Researcher: The target is a ferredoxin from Bacilli: MAKYTIVDQDTCIACGACGAAAPDIFDYDDEGLAYVVLDENKGLEEVPEYLEDDMEDAYEGCPTDSIKIEDEPFNGDPLKFE

The starting antibody Fv, numbered sequentially along each chain, is: VH: QVQLVESGGGVVQPGRSLRLSCASSGFTFSKSPMHWVRQPPGKGLEWVAFIQRNGSNKYYSDSVKGRFTISRDNSKNTVYLQMNSLRAEDTALYYCARNVVLSESKSLKYYWGQGTLVTVSS VL: EIVLTQSPSSLSASVQDRVTITCRASQVVKYNLAWFQQKPGKAPKLLIYAISSLASGVPSRFRGSGSGTDFTLTISSLQPEDFATYYCQQMGTDSYTFGGGTKVDIK

The two are predicted to dock like this:
């Protein structure tokens, strides 16, 4: 099943947890906010299956629920499915 | 270089109000979440309030909820703490703080101001 | 609000001793537990975040560990500059809390 992920940078608190849990998926921009490296935080690229456990760990550990996961592309909008 | 400078502290009577300011420079303020943290003299740290980069989400400790309001003016690179209905237990050194994950080291860092002292006594 | 209880509240140890400080949370904490060091008259300094990640510029003698509700800061070989008070902190969805602190005195 395809999975897509994106960060809502308006709610991200820059705590560092997602990069610790999933360093191959999440990095931090020059302002220190998390973003998905796969697709420049657009939510358009399928997460490789071998990274899905890391993605889930990052998702579960995000204190502000800023990481979103869905089975359809986000098209750049972290709030698309809300 | 990142700088955070708190101001507005002083001596006030219980039940009165004060407004603290934290002027900042050396980073993109409008993209940065901000905190207020206090420390009563000789005691431990207590988180007070947090505000997201666009002001959309604000959080408060239970001890100040309903009495304190955090706000920001991104055009002035300043975060504020409006403290109403002050009590003796609000006496503390008030810090503003910023956390950020540095892009080059991928590690979390905190920046703190020097603090501004609020004394609530009659 | 999640309450963090640190123990011991104070301790004395000799240079090069191994020191262990604990932090117990009232609810499960997944990844967002940090450790700060504070020296008198100074602002706090971040040592460890995300349970076990070492902050930049922090000596490798500091180590964080734990899961669930029980977390530990370990200093593997205490140095004279490690005289300070240590705080754990959690970051939650709508609140942040600090532990009560552990004062470490060098004998």
């Amino acid at each position: 099943m395809a999975k897509y992920t994106i960060v809502d940078q308006d709610t991200c608190i820059a705590c560092g947890a997602c990069g610790a849990a999933a360093p191959d998926i999440f990095d931090y921009d020059d302002e220190g906010l998390a973003y998905v490296v796969l697709d420049e935080n657009k939510g358009l690229e399928e997460v490789p299956e071998y990274l899905e456990d890391d993605m889930e760990d990052a998702y579960e550990g995000c204190p502000t629920d800023s990481i979103k996961i869905e089975d359809e592309p986000f098209n750049g909008d972290p709030l698309k499915f809300e | 270089q990142v700088q955070l400078v708190e101001s507005g502290g002083g001596v006030v009577q219980p039940g009165r109000s004060l407004r603290l300011s934290c002027a900042s420079s050396g980073f993109t303020f409008s993209k940065s979440p901000m905190h207020w943290v206090r420390q009563p003299p000789g005691k431990g740290l207590e988180w007070v309030a947090f505000i997201q980069r666009n002001g959309s989400n604000k959080y408060y400790s239970d001890s100040v909820k309903g009495r304190f309001t955090i706000s920001r003016d991104n055009s002035k690179n300043t975060v504020y703490l409006q403290m109403n209905s002050l009590r003796a237990e609000d006496t503390a050194l008030y810090y503003c703080a910023r956390n950020v994950v540095l892009s080059e080291s991928k590690s979390l860092k905190y920046y703190w101001g020097q603090g501004t002292l609020v004394t609530v006594s009659s | 609000e999640i309450v963090l209880t640190q123990s011991p509240s104070s301790l004395s140890a000799s240079v090069q001793d191994r020191v262990t400080i604990t932090c117990r949370a009232s609810q499960v904490v997944k990844y967002n537990l940090a450790w700060f060091q504070q020296k008198p008259g100074k602002a706090p300094k971040l040592l460890i975040y995300a349970i076990s990640s070492l902050a930049s510029g922090v000596p490798s003698r500091f180590r964080g560990s734990g899961s669930g509700t029980d977390f530990t800061l370990t200093i593997s070989s205490l140095q004279p500059e490690d005289f300070a008070t240590y705080y754990c902190q959690q970051m939650g969805t709508d609140s942040y809390t600090f532990g009560g602190g552990t004062k470490v005195d060098i004998k």

How does it sit?

Modeller: I mark antibody residues VH or VL; the others belong to the target. VH Pro33, VH Phe50, VL Met91 and VL Tyr96 gather around Ile13, while VH Asn99 hydrogen-bonds to the backbone of Ile13 and Ala14. VH Arg53 and VH Lys106 form salt bridges with Asp10 and Asp27, and VL reaches Gly61 and Pro63. All structures and binding effects here are computed and would need experiments to confirm them.

Researcher: What happens with VH Pro33 to Leu, VH Gln52 to Phe and VH Glu104 to Gly?

Modeller: The modelled interface improves, and this becomes the parent. VH Leu33 keeps the Ile13 contact. VH Phe52 trades a hydrogen bond to Thr11 for packing against Thr11 and Ile13. VH Gly104 makes a backbone hydrogen bond to Asp27, where glutamate had no steady partner. Covering Ile13 and removing negative charge near an acidic surface could both help.

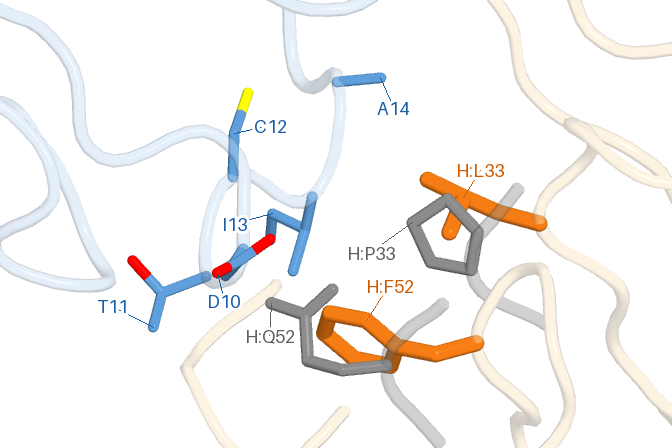
VH Gln52 to Phe and VH Pro33 to Leu near Thr11 and Ile13, with old side chains gray, new ones orange and target residues blue. Here and below, any dashes link polar atoms that lie close in one sampled model; some don't hold up in repeat predictions, and the text doesn't count them.

Researcher: How about VH Lys31 to Leu, VH Phe52 to Val and VL Asn32 to Trp?

Modeller: The modelled interface deteriorates, so the parent stays. VH Leu31 still meets Glu31 but cannot complement its charge. VH Val52 loses the ring's packing and only grazes Asp10, while VL Trp32 contacts Pro63 as asparagine did. Any of these could contribute.

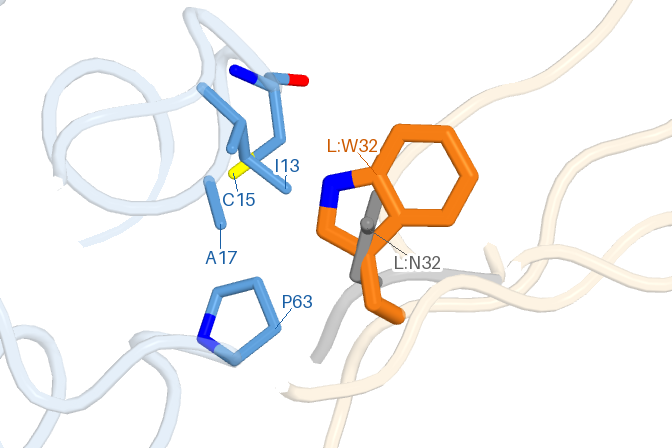
VL Asn32 to Trp, with Ile13, Cys15, Ala17 and Pro63.

Researcher: And VH Arg53 to Gln, VH Leu108 to Phe and VL Gly92 to Ser?

Modeller: These also make the modelled interface deteriorate and are dropped. VH Arg53 rested against the target's Leu33; the shorter, neutral glutamine hardly reaches it or Asp10. VH Phe108 keeps the Cys15 contact, VL Ser92 remains marginal, and VL Tyr49 loses Gly16. Losing arginine's reach and charge is one plausible cause.

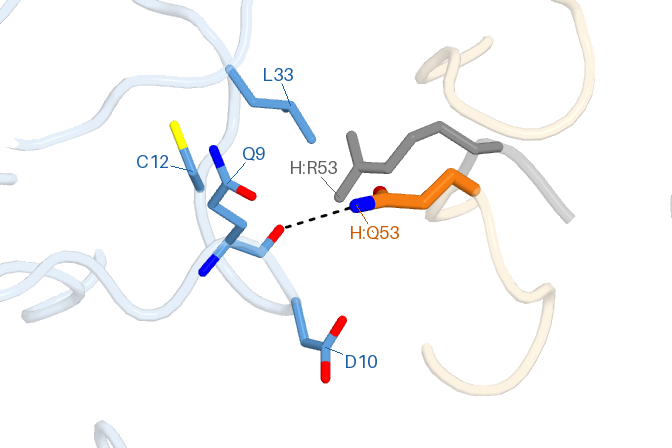
VH Arg53 to Gln, with the target's Gln9, Asp10, Cys12 and Leu33.

Researcher: What does VH Phe50 to Leu do alone?

Modeller: The modelled interface holds about level, and phenylalanine is retained. Leucine gives up the Ile13 contact, while VL gains contacts with Glu60 and Pro63. Those may compensate, or this ring may be dispensable.

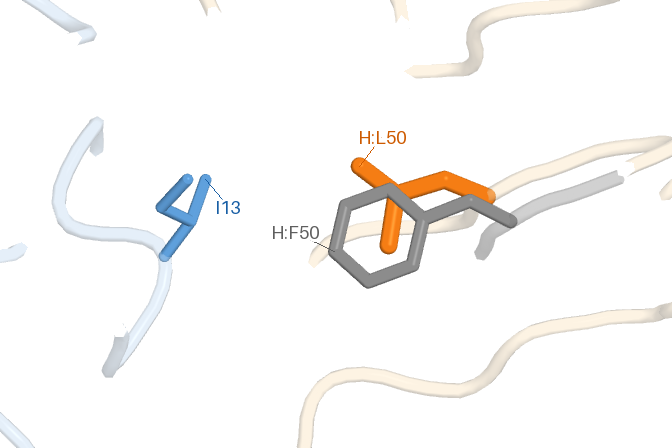
VH Phe50 to Leu beside Ile13.

Researcher: What about VL Tyr31 to Asn?

Modeller: With that one change the modelled interface improves, giving a new parent. Asparagine loses tyrosine's contact with Ala21 but preserves the packing and backbone hydrogen bond at Gly61. VL Thr93 also gains a hydrogen bond to the Pro63 backbone. Perhaps the smaller side chain lets these loops settle better.

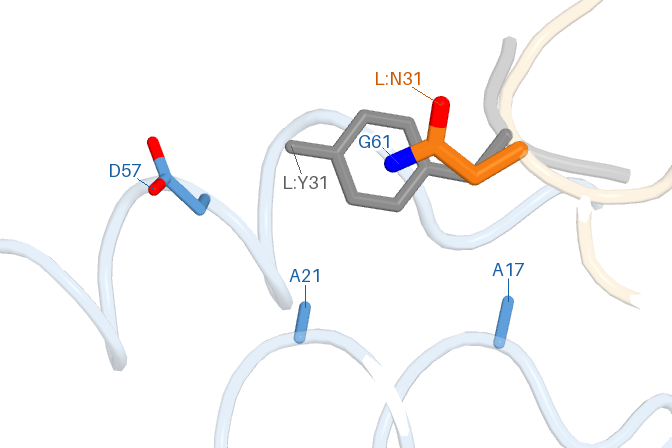
VL Tyr31 to Asn, with Ala17, Ala21, Asp57 and Gly61.

Researcher: Suppose we take VH Val101 to Gln, VH Leu102 to Arg and VH Ser103 to His?

Modeller: The modelled interface deteriorates sharply, and the parent stands. Previously VH Val101 lay against Ala14, Gly16 and Tyr28, and VH Ser103 bonded to the Tyr28 backbone. The variant cannot be placed reliably on the target, so I can only suspect that bulkier side chains disrupt this part of CDR-H3.

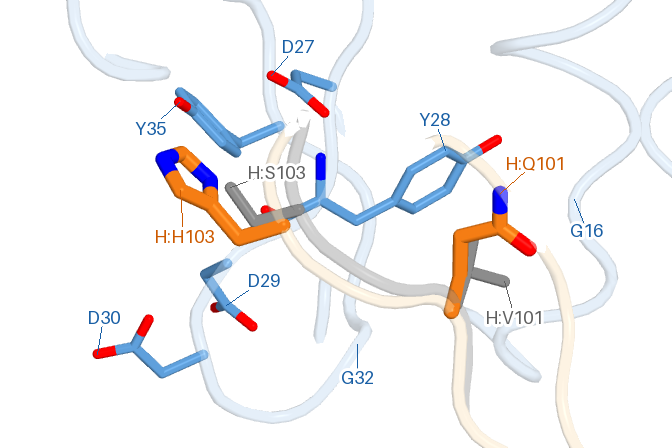
VH Val101 to Gln and VH Ser103 to His, with Gly16, Asp27, Tyr28 and Tyr35.

Researcher: Does VH Ser105 to Thr matter?

Modeller: The modelled interface is essentially unchanged. Neither residue touches the target consistently, so the extra methyl group has little to act on. Serine stays.

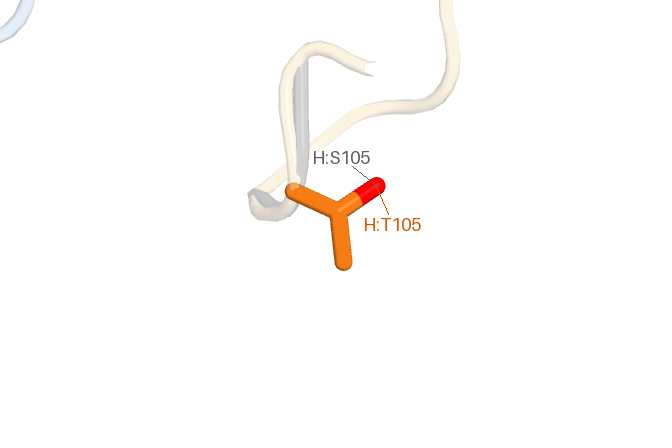
VH Ser105 to Thr, with no target residue near enough to draw.

Researcher: And VH Phe52 to Asn?

Modeller: Little changes in the modelled interface, so the parent keeps phenylalanine. Packing against Asp10, Thr11 and Ile13 gives way to a hydrogen bond with the Asp10 backbone. VH Leu33 gains Ala14, and VH Leu108 loses Cys15. Apparently a polar contact can substitute for the ring.

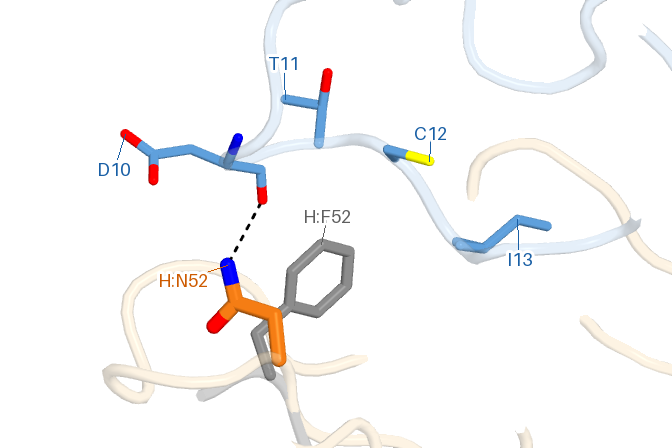
VH Phe52 to Asn, with Asp10, Thr11, Cys12 and Ile13.

Researcher: What comes of VH Thr28 to Ser, VH Val101 to Asp and VH Leu102 to Ile?

Modeller: This round the modelled interface deteriorates, and nothing is kept. VH positions 28 and 102 have little or no contact either way. VH Asp101 still meets Ala14 and Tyr28, adds Gly32 and bonds to the Gly16 backbone. Burying a carboxylate in valine's place may cost more than that bond returns.

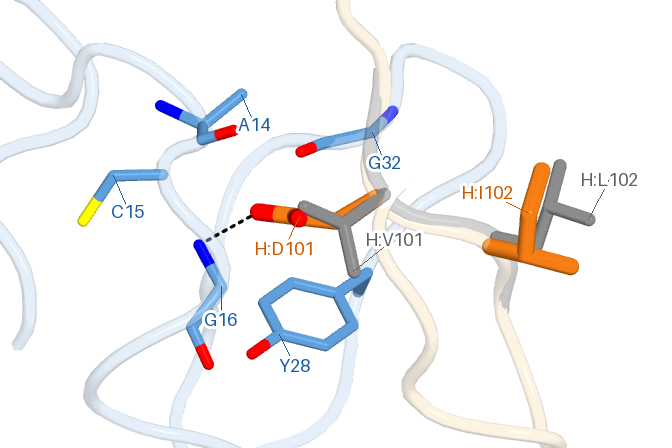
VH Val101 to Asp and VH Leu102 to Ile, with Ala14, Gly16, Tyr28 and Gly32.

Researcher: How do VL Tyr49 to Phe and VL Tyr96 to Phe fare?

Modeller: Together they improve the modelled interface and join the parent. VL Phe49, a framework residue, stays against Gly16. VL Phe96 packs against Ile13, which tyrosine only brushed in the parent. Removing the hydroxyls probably suits these nonpolar contacts, though I cannot divide the credit.

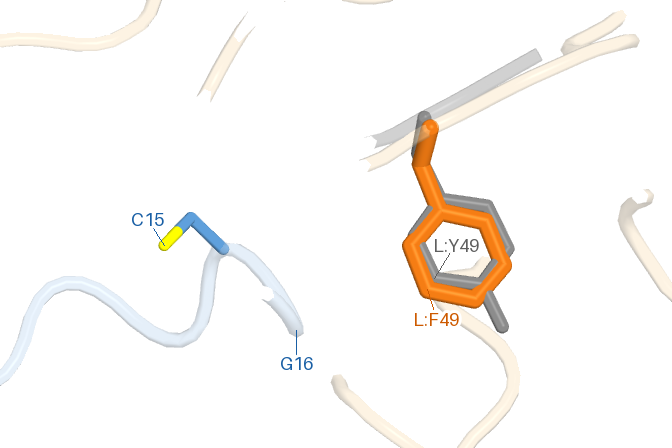
VL Tyr49 to Phe beside Cys15 and Gly16.

Researcher: What about VH Asn99 to Thr?

Modeller: The modelled interface deteriorates, so asparagine remains. Its hydrogen bonds to the Ile13 and Ala14 backbone vanish, and threonine scarcely contacts Ile13. The longer amide seems to provide the reach and geometry this loop needs.

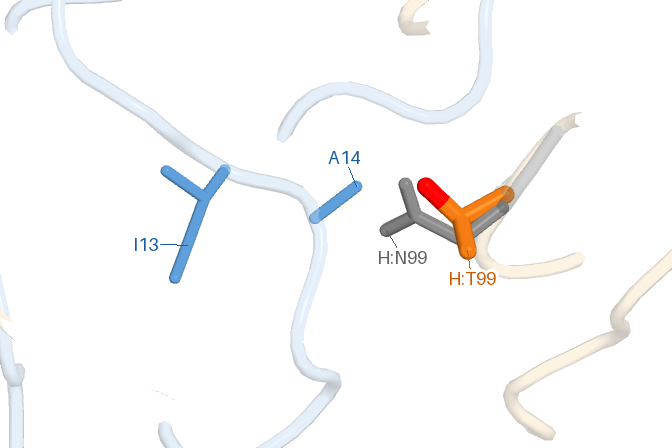
VH Asn99 to Thr beside Ile13 and Ala14.

Researcher: And VH Val101 to Asp with VL Phe96 to Ser?

Modeller: There is a large deterioration in the modelled interface, and both are discarded. VH Asp101 again replaces valine's Gly16 packing with a hydrogen bond. VL Ser96 loses Ile13, and VL Met91 shifts from Cys15 to Ile13. The drop exceeds that of the earlier aspartate round, suggesting that the missing ring adds to the cost.

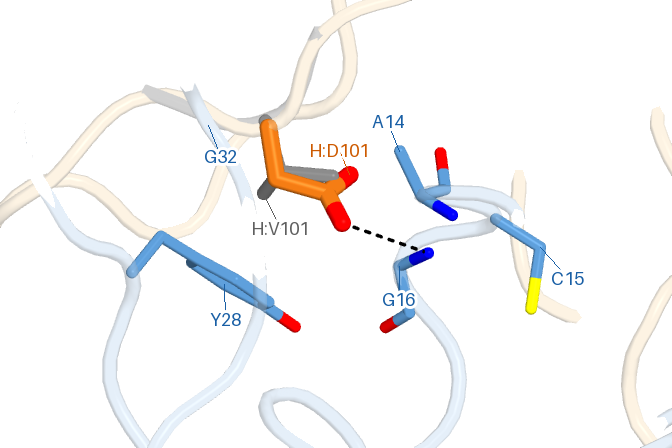
VH Val101 to Asp, with Ala14, Gly16, Tyr28 and Gly32.

Researcher: What happens with VL Ser53 to Asn, VL Thr93 to Arg and VL Asp94 to Glu?

Modeller: The modelled interface improves, and all three enter the parent. Where threonine bonded to the Pro63 backbone, VL Arg93 bonds to both Pro63 and Thr64 and forms a salt bridge with Asp65. VL position 53 still only skims Ala20, and VL position 94 has no steady partner. Arginine is the likeliest contributor, although it is not isolated.

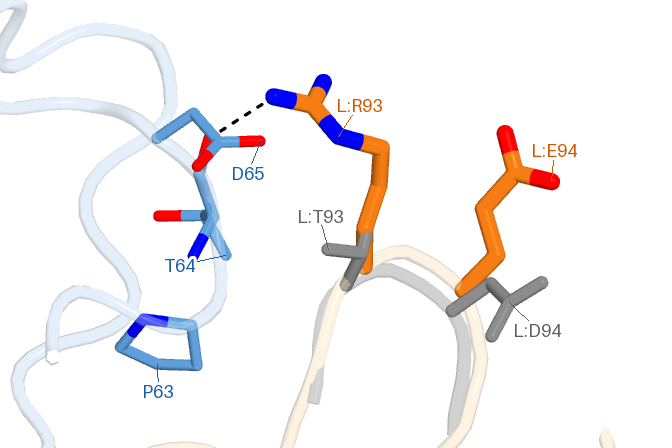
VL Thr93 to Arg and VL Asp94 to Glu, with Pro63, Thr64 and Asp65.

Researcher: How about VH Leu33 to Met, VH Ser103 to Lys and VL Phe49 to Tyr?

Modeller: The modelled interface deteriorates severely, so none is adopted. VH Met33 keeps Ile13 but exchanges the target's Leu33 for Ala14. VH Lys103 packs against Tyr28 and bonds to Tyr35, losing serine's bond to the Tyr28 backbone. VL Tyr49 still meets Gly16. VH Lys106 gains an Asp27 salt bridge, but it and VL Arg93 lose hydrogen bonds to the target backbone, which may matter more.

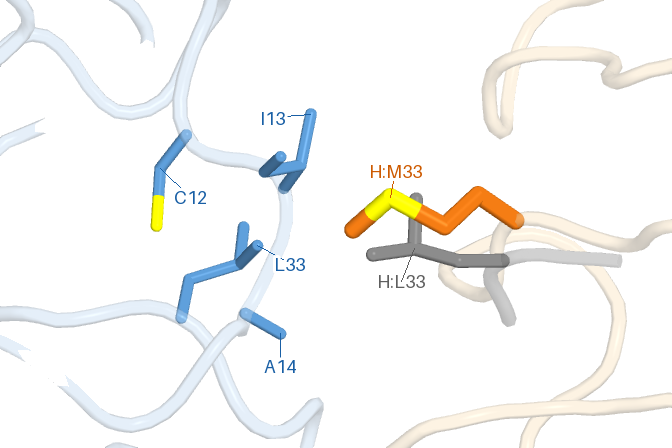
VH Leu33 to Met, with the target's Cys12, Ile13, Ala14 and Leu33.

Researcher: And VL Asn31 to Tyr with VL Phe49 to Tyr?

Modeller: Restoring these tyrosines makes the modelled interface deteriorate, and the parent is unchanged. The Gly61 and Gly16 packing persists, but VL position 31 loses its backbone hydrogen bond. VH Lys106 and VL Arg93 shift as in the previous round. This agrees with the earlier preference for VL Asn31, leaving the share of VL position 49 uncertain.

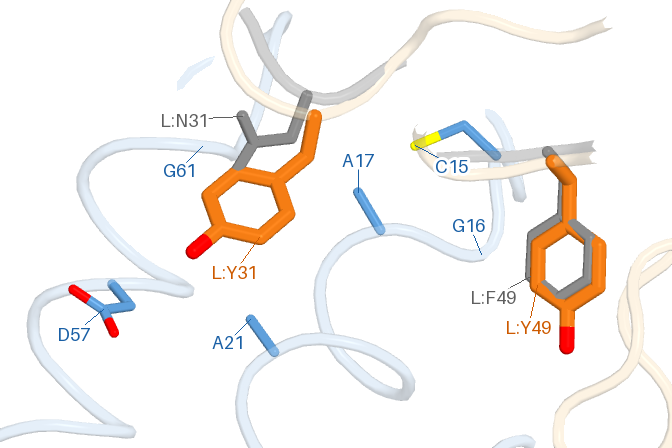
VL Asn31 to Tyr and VL Phe49 to Tyr, with Gly16, Ala21, Asp57 and Gly61.

Researcher: Which design is best overall?

Modeller: The current parent, whose confidently modelled interface is far better than the starting one. It carries Leu33, Phe52 and Gly104 in VH, and Asn31, Phe49, Asn53, Arg93, Glu94 and Phe96 in VL: VH: QVQLVESGGGVVQPGRSLRLSCASSGFTFSKSLMHWVRQPPGKGLEWVAFIFRNGSNKYYSDSVKGRFTISRDNSKNTVYLQMNSLRAEDTALYYCARNVVLSGSKSLKYYWGQGTLVTVSS VL: EIVLTQSPSSLSASVQDRVTITCRASQVVKNNLAWFQQKPGKAPKLLIFAISNLASGVPSRFRGSGSGTDFTLTISSLQPEDFATYYCQQMGRESFTFGGGTKVDIK

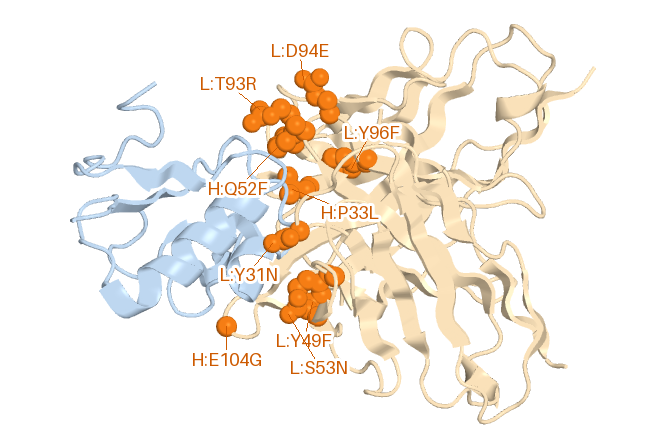
The final complex, with the target pale blue, the antibody pale orange and side chains that differ from the start as orange spheres.

Researcher: So what does this target want from a binder?

Modeller: The predictions favor nonpolar cover for Ile13 and Gly16, from VH Leu33, VH Val101, VL Phe49 and VL Phe96. They favor small polar residues at the target's backbone: VH Asn99 at Ile13 and Ala14, VH Ser103 at Tyr28, and VL Asn31 at Gly61. Flexible VH Gly104 sits by Asp27, and VH Arg53 and VL Arg93 complement Asp10 and Asp65. VH positions 50, 52 and 105 tolerate some substitution.

Single changes argue against threonine at VH 99 and tyrosine at VL 31. Less certainly, since they come in combinations, the predictions disfavor aspartate at VH 101, bulky residues at VH 103 and losing the ring at VL 96.